Q: What chemical problem does this site on Prp, a ribosomal processing cysteine protease from Eubacteriales, pose for an antibody Fv?

A: It is largely a strand surface, where charged side chains, hydroxyls and exposed backbone mingle with greasy patches. A binder must cover the patches while satisfying the polar groups. Nothing here is measured; structures and outcomes alike come from a prediction model.

Q: The target is: MIHTVVFRDQEDRVRGFHISGHAGYGQAGEDVVCAAVSMLAINTANAIERLAEDRFSMTADDEKGDMLYSVEGIPSREASLLLEALVLGLEGMADDENYAEYIDLTFQEV

The starting Fv is: VH: QVQLQQSGAELVKPGASVKLSCKASGYDFTFYEMNWVRQRPEQGLEWIGWIQPYSGKTQYNEKFKGKATLTTDTSSSTAYMQLSRLTSEDSAVYFCARNDFLNEEIYWGQGTLVTVSA VL: DIVMTQSPATLSVTPGDRVSLSCRASQSVSENLHWYQQKSHESPRLLIKYATKLDSGIPSRFSGSGSGSDFTLSINSVEPEDVGVYYCQNVYGKTLTFGAGTKLELK

Predicted starting complex, target first:
Amino acid sequence: MIHTVVFRDQEDRVRGFHISGHAGYGQAGEDVVCAAVSMLAINTANAIERLAEDRFSMTADDEKGDMLYSVEGIPSREASLLLEALVLGLEGMADDENYAEYIDLTFQEV
Amino acid sequence: QVQLQQSGAELVKPGASVKLSCKASGYDFTFYEMNWVRQRPEQGLEWIGWIQPYSGKTQYNEKFKGKATLTTDTSSSTAYMQLSRLTSEDSAVYFCARNDFLNEEIYWGQGTLVTVSA
Amino acid sequence: DIVMTQSPATLSVTPGDRVSLSCRASQSVSENLHWYQQKSHESPRLLIKYATKLDSGIPSRFSGSGSGSDFTLSINSVEPEDVGVYYCQNVYGKTLTFGAGTKLELK
Repeated sequence: MIHTVVFRDQEDRVRGFHISGHAGYGQAGEDVVCAAVSMLAINTANAIERLAEDRFSMTADDEKGDMLYSVEGIPSREASLLLEALVLGLEGMADDENYAEYIDLTFQEV
Repeated sequence: QVQLQQSGAELVKPGASVKLSCKASGYDFTFYEMNWVRQRPEQGLEWIGWIQPYSGKTQYNEKFKGKATLTTDTSSSTAYMQLSRLTSEDSAVYFCARNDFLNEEIYWGQGTLVTVSA
Repeated sequence: DIVMTQSPATLSVTPGDRVSLSCRASQSVSENLHWYQQKSHESPRLLIKYATKLDSGIPSRFSGSGSGSDFTLSINSVEPEDVGVYYCQNVYGKTLTFGAGTKLELK
């Protein structure tokens, strides 16, 4: 089960996310969800770094599949859009009948 | 409790280098960027630069490029700033500071006095 | 780099006065601005975060306003313990520059 937590502030802006959990290597459905979530998270972090002005904090452990990410300060328009695109992707997987059993999505107010 | 413990006062000669330390405790050192700030006697705060401990990436105020070098040692949760080619203009108190953007908190070290004297 | 300009450089006040301190950024920083108080021989203390949000434990006589490039720190009734230097800081983008400060002193 892959656990995803999205941090939103009181104005409902996405401030960051935490990806964790064991994907259960060797099962095709879990492998697909793990790869998709990893690509979404890594691409979002890279896109904010290259395409936005925002600073961010991040740590990752590839062996554990753990990634913690936060935009520093109030997100720019560009970073907000990229983070909402991440949420859209996570929601799509969590709502999909083929993938929903492998991914958990929760929201935490910060 | 989040704490930033800085190294003790330094008395150095012009032209030398010094390496200041800032030891962090009470939080995940690798996650949060570390900032360094200078305050010369009876003068204002000057931002020097920041470092991301997880990646080693840095950003410097242009004024301090070539003067300051920021590094970290994640195994000891310690940030370092090396100041090179010291002059009397580098005599100041140097602070480390860490922002917590999720909780919107800022934590400051106690400062390190550097005195450059012939 | 974003240049932060504070005015006045020094402000002499009597306890009970209402005062306003100005900070202007050389370009828009939206709401990404902090205000600090520094008393003699102390580390800076965060007062106002993101232009308007009072930090925990800061007295309600302090308030912040503004957005974009023009910001104001207000003290609605100055107390003797408010003596010190007040700095604004840009926290937009990759550089985190401070203003030169406004010194608040008693007459």

How do they meet?

A: Numbering is sequential along each chain. Residues marked heavy or light are the binder's; the rest are the target's. Heavy F31 lies across the strands near S57 and L68, heavy E33 pairs with R55, and the light chain reaches I74.

Q: If the first trial makes heavy F101L and light N32T, is the binder stronger or weaker?

A: Far weaker, by prediction. Heavy F101 in CDR-H3 covers E72 and G73, and light N32 hydrogen-bonds to the I74 backbone. The variant has no reliable placement, and either replacement could be responsible.

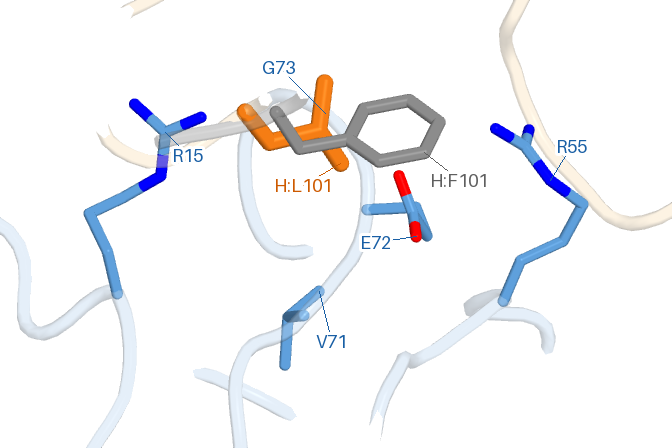
Heavy F101L near target R55, E72 and G73, with the old side chain gray, the new one orange and the target blue. Throughout, dashed lines are the polar contacts of just the one model drawn; the text counts only contacts that most of the models share.

Q: Does heavy F31Y, in CDR-H1, undermine what the parent sequence does well?

A: No, it is predicted to keep pace. The added hydroxyl allows hydrogen bonding to S70, but heavy F101 leaves E72 and G73. Gains and losses may cancel, and the parent sequence stays.

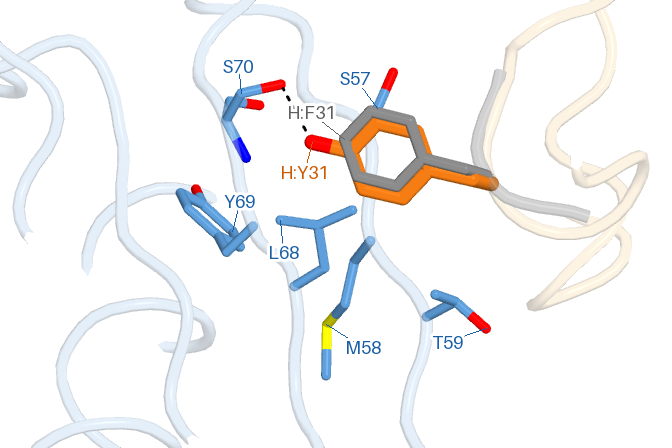
Heavy F31Y beside target S57, L68 and S70.

Q: Does heavy E104V make a better binder?

A: No, a much worse one in the model. This CDR-H3 glutamate only grazes R15, yet with valine the complex becomes uncertain. Lost charge attraction may matter, though such slight contact hardly explains the drop.

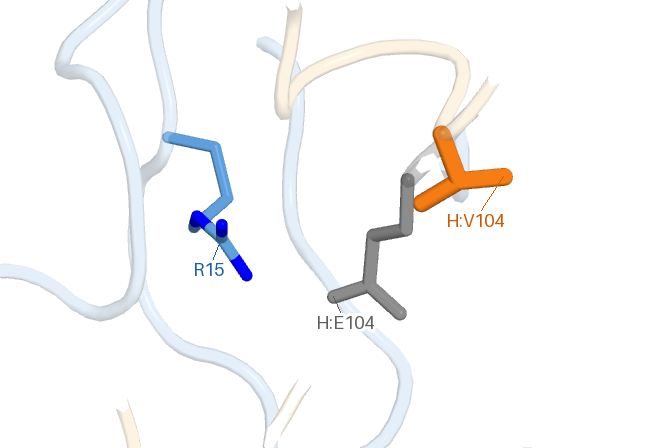
Heavy E104V near target R15.

Q: How would heavy Y32L fare?

A: It is predicted to do far better, and becomes the parent sequence. Both side chains merely brush S57. Nearby, heavy T30 gains a hydrogen bond to T59, heavy Y54 reaches A60, and heavy E33 escapes the like-charged E72. The smaller residue may let the loops settle differently.

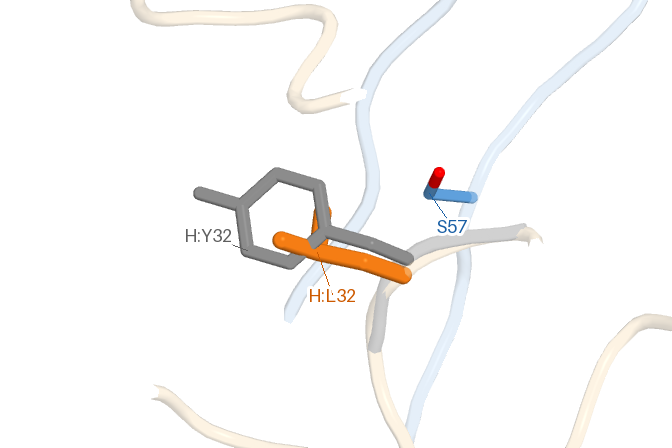
Heavy Y32L near target S57.

Q: With heavy Y54R, is binding stronger or weaker?

A: Much weaker, as modelled. The CDR-H2 tyrosine rests against M58, T59 and A60, while the arginine variant finds no dependable position. That mostly nonpolar stretch probably suits a ring better than a flexible, charged side chain.

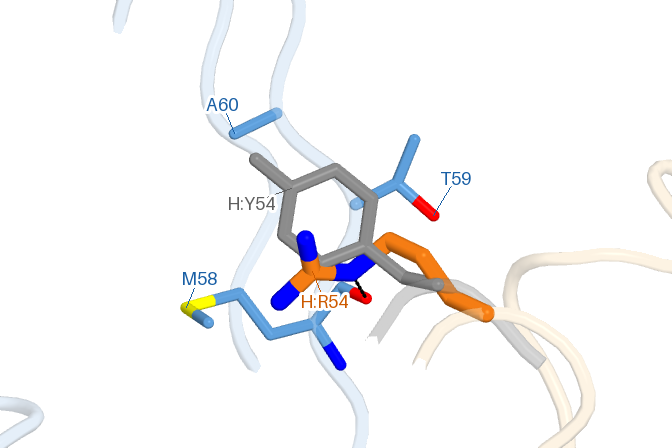
Heavy Y54R beside target M58, T59 and A60.

Q: Does heavy F31Y undermine the parent sequence that now carries heavy L32?

A: No, it is predicted to build on it, and is kept. The ring gives up Y69 but stays against S57, M58, T59 and L68, and the hydroxyl bonds to S70. This time no contacts are lost elsewhere, so the benefit seems to depend on the neighboring leucine.

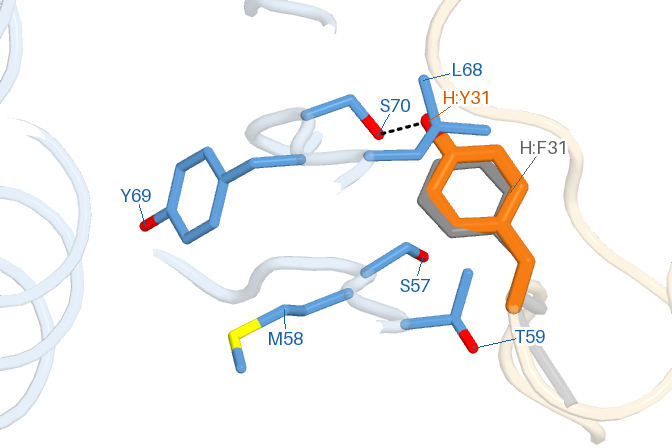
Heavy F31Y among target S57, M58, L68 and S70.

Q: Do heavy E104D and light V91I make a better binder?

A: No, a worse one by prediction. Heavy E104 now forms a salt bridge with R15, which the shorter aspartate misses. Light I91 keeps the backbone bond to R55, but heavy F101 loses R55, F56 and S57. Neither replacement is isolated.

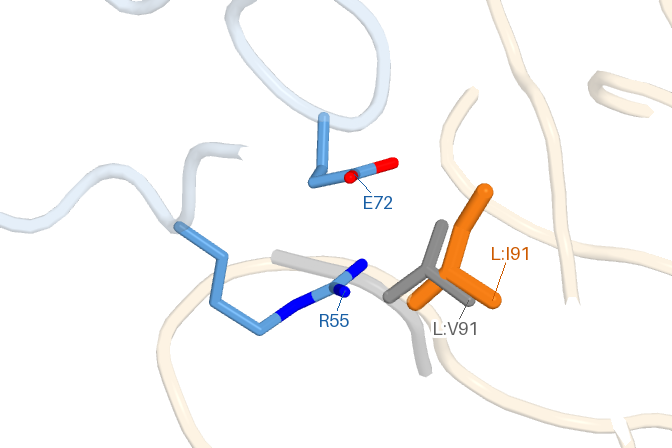
Light V91I near target R55 and E72.

Q: How would heavy F101P with light Y50L fare?

A: Better, the model suggests, and both carry forward. Proline covers less than phenylalanine, retaining S57, S70 and E72, while the heavy E33 backbone gains a bond to S57. In CDR-L2, leucine trades tyrosine's E72 bond and G73 contact for greasy I74. Proline may stiffen its loop, but this trial cannot divide the credit.

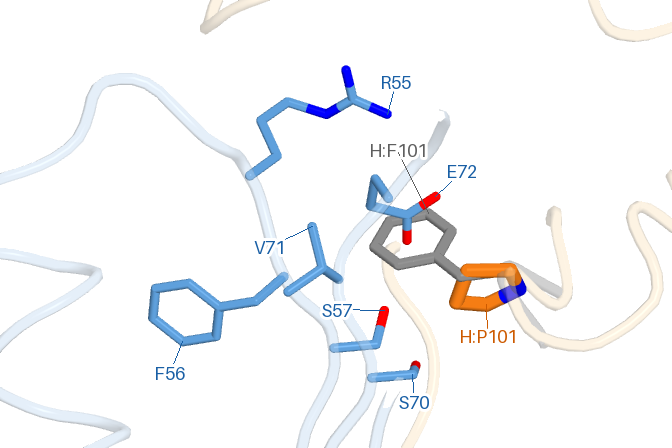
Heavy F101P near target S57, S70 and E72.

Q: Would heavy Q52M with heavy L102W bind more strongly or more weakly?

A: Far more weakly, as computed, with no trustworthy arrangement. Methionine cannot replace glutamine's hydrogen bond to the F56 backbone, and tryptophan may crowd leucine's place among F7, R15 and S70. Either could be responsible.

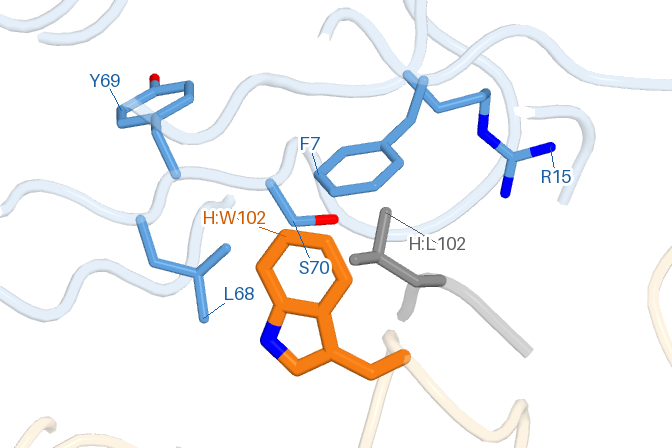
Heavy L102W near target F7, R15 and S70.

Q: Does heavy Y31L undermine the parent sequence?

A: Yes, severely in the prediction. Leucine keeps the strand contacts and the backbone bond with M58, but cannot hydrogen-bond to S70. The heavy E33 bond to S57 and heavy P101 contact with S70 also go. Ring shape and hydroxyl probably both count.

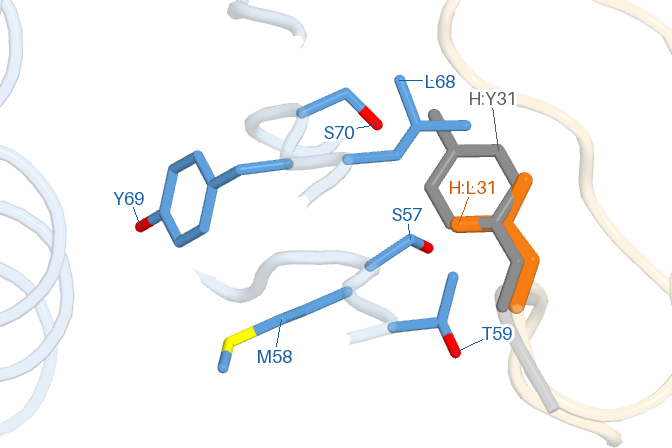
Heavy Y31L beside target M58, L68 and S70.

Q: Does light V91K make a better binder?

A: No, it is expected to be worse. The backbone bond from CDR-L3 to R55 survives, but lysine brings positive charge beside that arginine, and heavy E33 loses its S57 bond. Repulsion is a plausible cause.

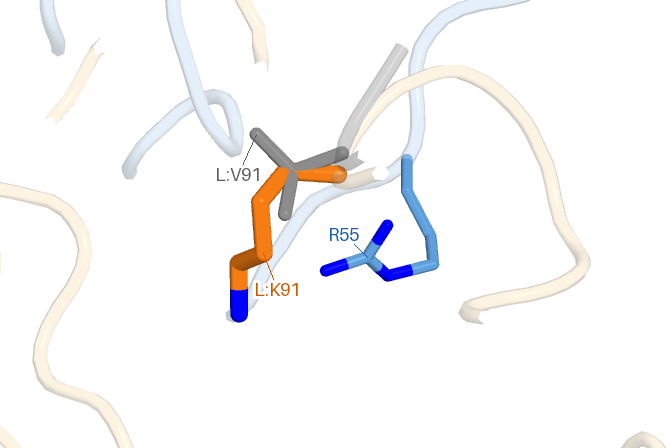
Light V91K beside target R55.

Q: How would heavy L102I with light G93P fare?

A: Worse, by prediction. Isoleucine keeps leucine's partners and adds V110. Proline, lacking a backbone NH, touches E53 but forfeits glycine's bond to R55, and heavy E33 no longer lies against R55. That loosening may be the cost, though the replacements come together.

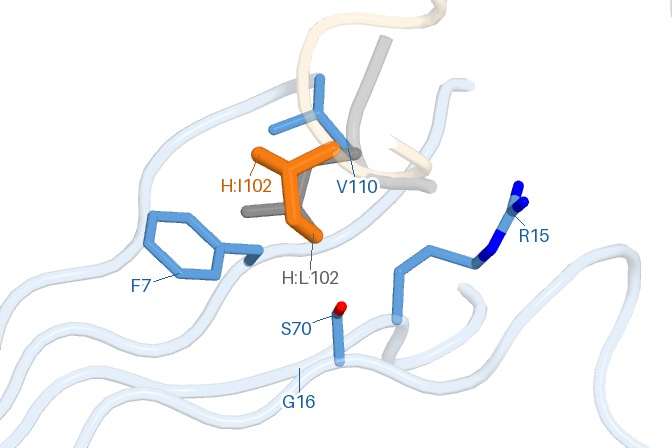
Heavy L102I near target F7, R15, S70 and V110.

Q: With heavy E104I and light L50P, is binding stronger or weaker?

A: Far weaker in the model. Proline still meets I74, but isoleucine cannot form the R15 salt bridge, and heavy P101 leaves S70. This echoes heavy E104V, although the light replacement may contribute.

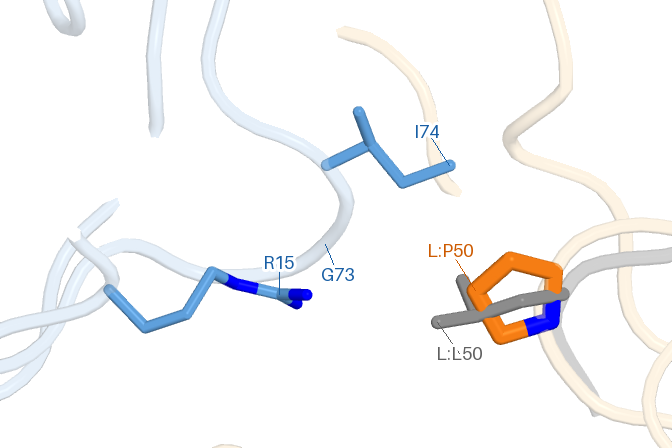
Light L50P near target G73 and I74.

Q: Does heavy P101F undermine the parent sequence?

A: Yes, predicted binding falls. The restored ring meets E72 and G73, abandoning S57 and S70, and the heavy E33 bond to S57 disappears. This isolates a benefit of proline, perhaps from a closer fit to the strands.

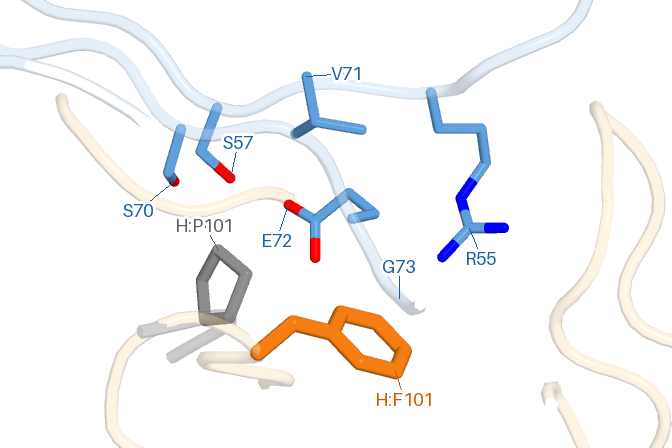
Heavy P101F near target S57, S70, E72 and G73.

Q: Does heavy Y54F make a better binder?

A: No, it is computed to be about the same, so tyrosine stays. Phenylalanine covers M58, T59 and A60 too, suggesting that the hydroxyl is dispensable here.

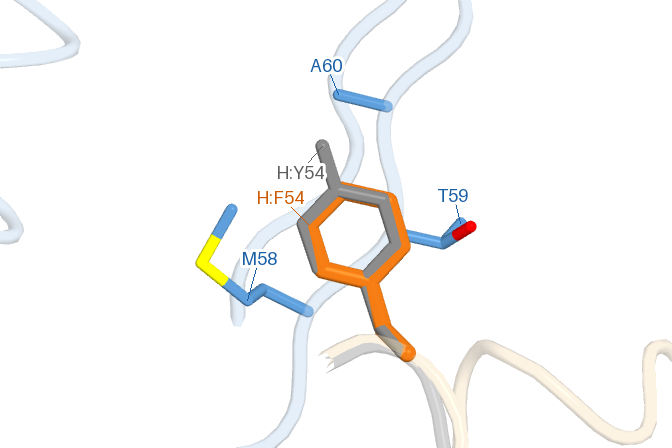
Heavy Y54F beside target M58, T59 and A60.

Q: How would heavy L32Y with light L50F fare?

A: Worse, the prediction says. Tyrosine again only skims S57, and phenylalanine adds G73 to the I74 contact. However, heavy E33 loses its S57 bond and heavy L102 leaves R15. Either ring's bulk might shift the fit.

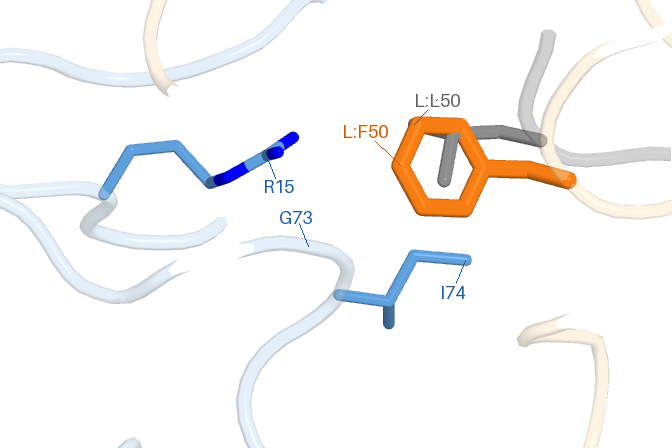
Light L50F near target G73 and I74.

Q: Would heavy P101L with heavy E104D bind more strongly or more weakly?

A: More weakly, as modelled. Leucine leaves S57 and S70 for G73 and a backbone bond to E72, while aspartate again misses R15. Heavy E33 and heavy N99 lose their bonds to S57 and E72, respectively. Both replacements may contribute.

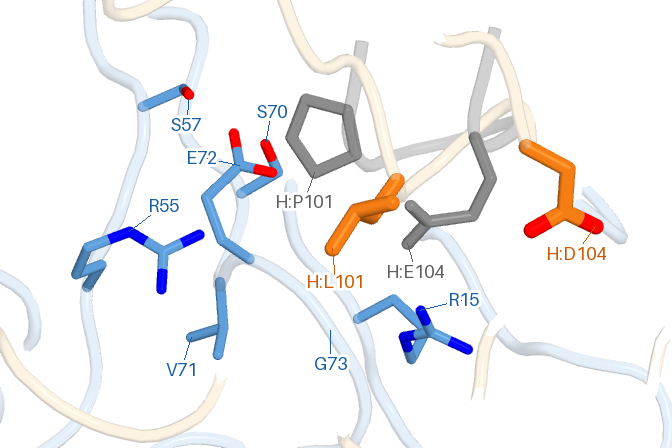
Heavy P101L and heavy E104D near target R15, S57, E72 and G73.

Q: Do heavy W50D and light V91W undermine the parent sequence?

A: Yes, according to the prediction. Aspartate swaps tryptophan's contact with R55 for a salt bridge, while light W91 meets E72. The backbone bonds to R55 from light positions 91 and 93 vanish. The new charge pair apparently cannot repay the disrupted enclosure.

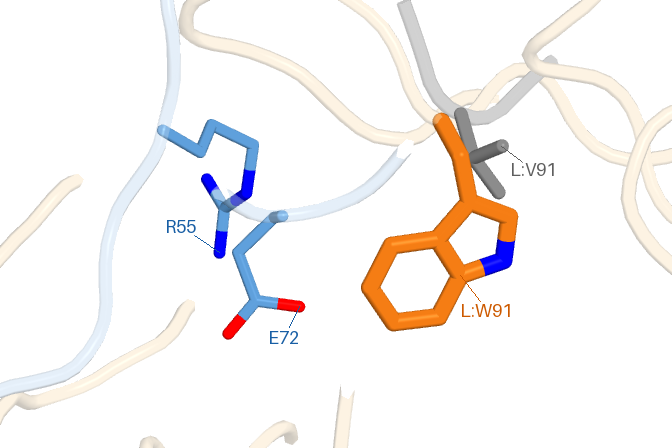
Light V91W near target R55 and E72.

Q: Which design is best overall?

A: The one carrying heavy F31Y, heavy Y32L, heavy F101P and light Y50L, with a confidently modelled interface and far better predicted binding than the start: VH: QVQLQQSGAELVKPGASVKLSCKASGYDFTYLEMNWVRQRPEQGLEWIGWIQPYSGKTQYNEKFKGKATLTTDTSSSTAYMQLSRLTSEDSAVYFCARNDPLNEEIYWGQGTLVTVSA VL: DIVMTQSPATLSVTPGDRVSLSCRASQSVSENLHWYQQKSHESPRLLIKLATKLDSGIPSRFSGSGSGSDFTLSINSVEPEDVGVYYCQNVYGKTLTFGAGTKLELK

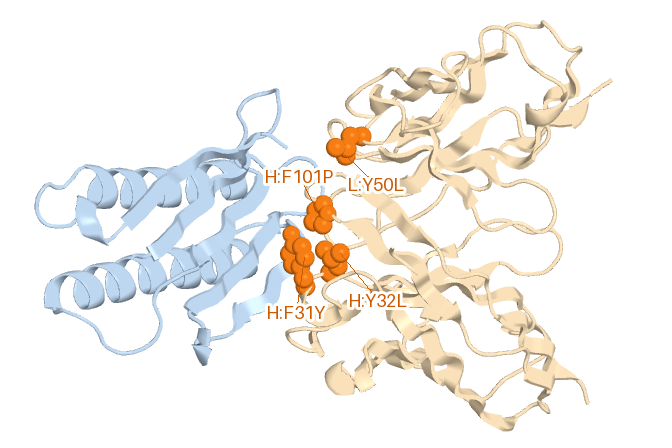
The final complex, target pale blue and binder pale orange, with changed side chains as orange spheres.

Q: What does this target want from a binder?

A: Along the strands, the predictions favor tyrosine at heavy 31 to reach S70, leucine at heavy 32, an aromatic ring at heavy 54 and proline at heavy 101. They favor glutamate at heavy 104 for R15, and R55 enclosed by heavy E33, heavy W50 and the backbone of light V91 and light G93. Heavy Q52, heavy L102 and light L50 also seem worth keeping, though they change only in paired trials. The predictions disfavor positive charge at heavy 54 or light 91, shortening or neutralizing heavy E104, and added contacts that cost existing backbone hydrogen bonds.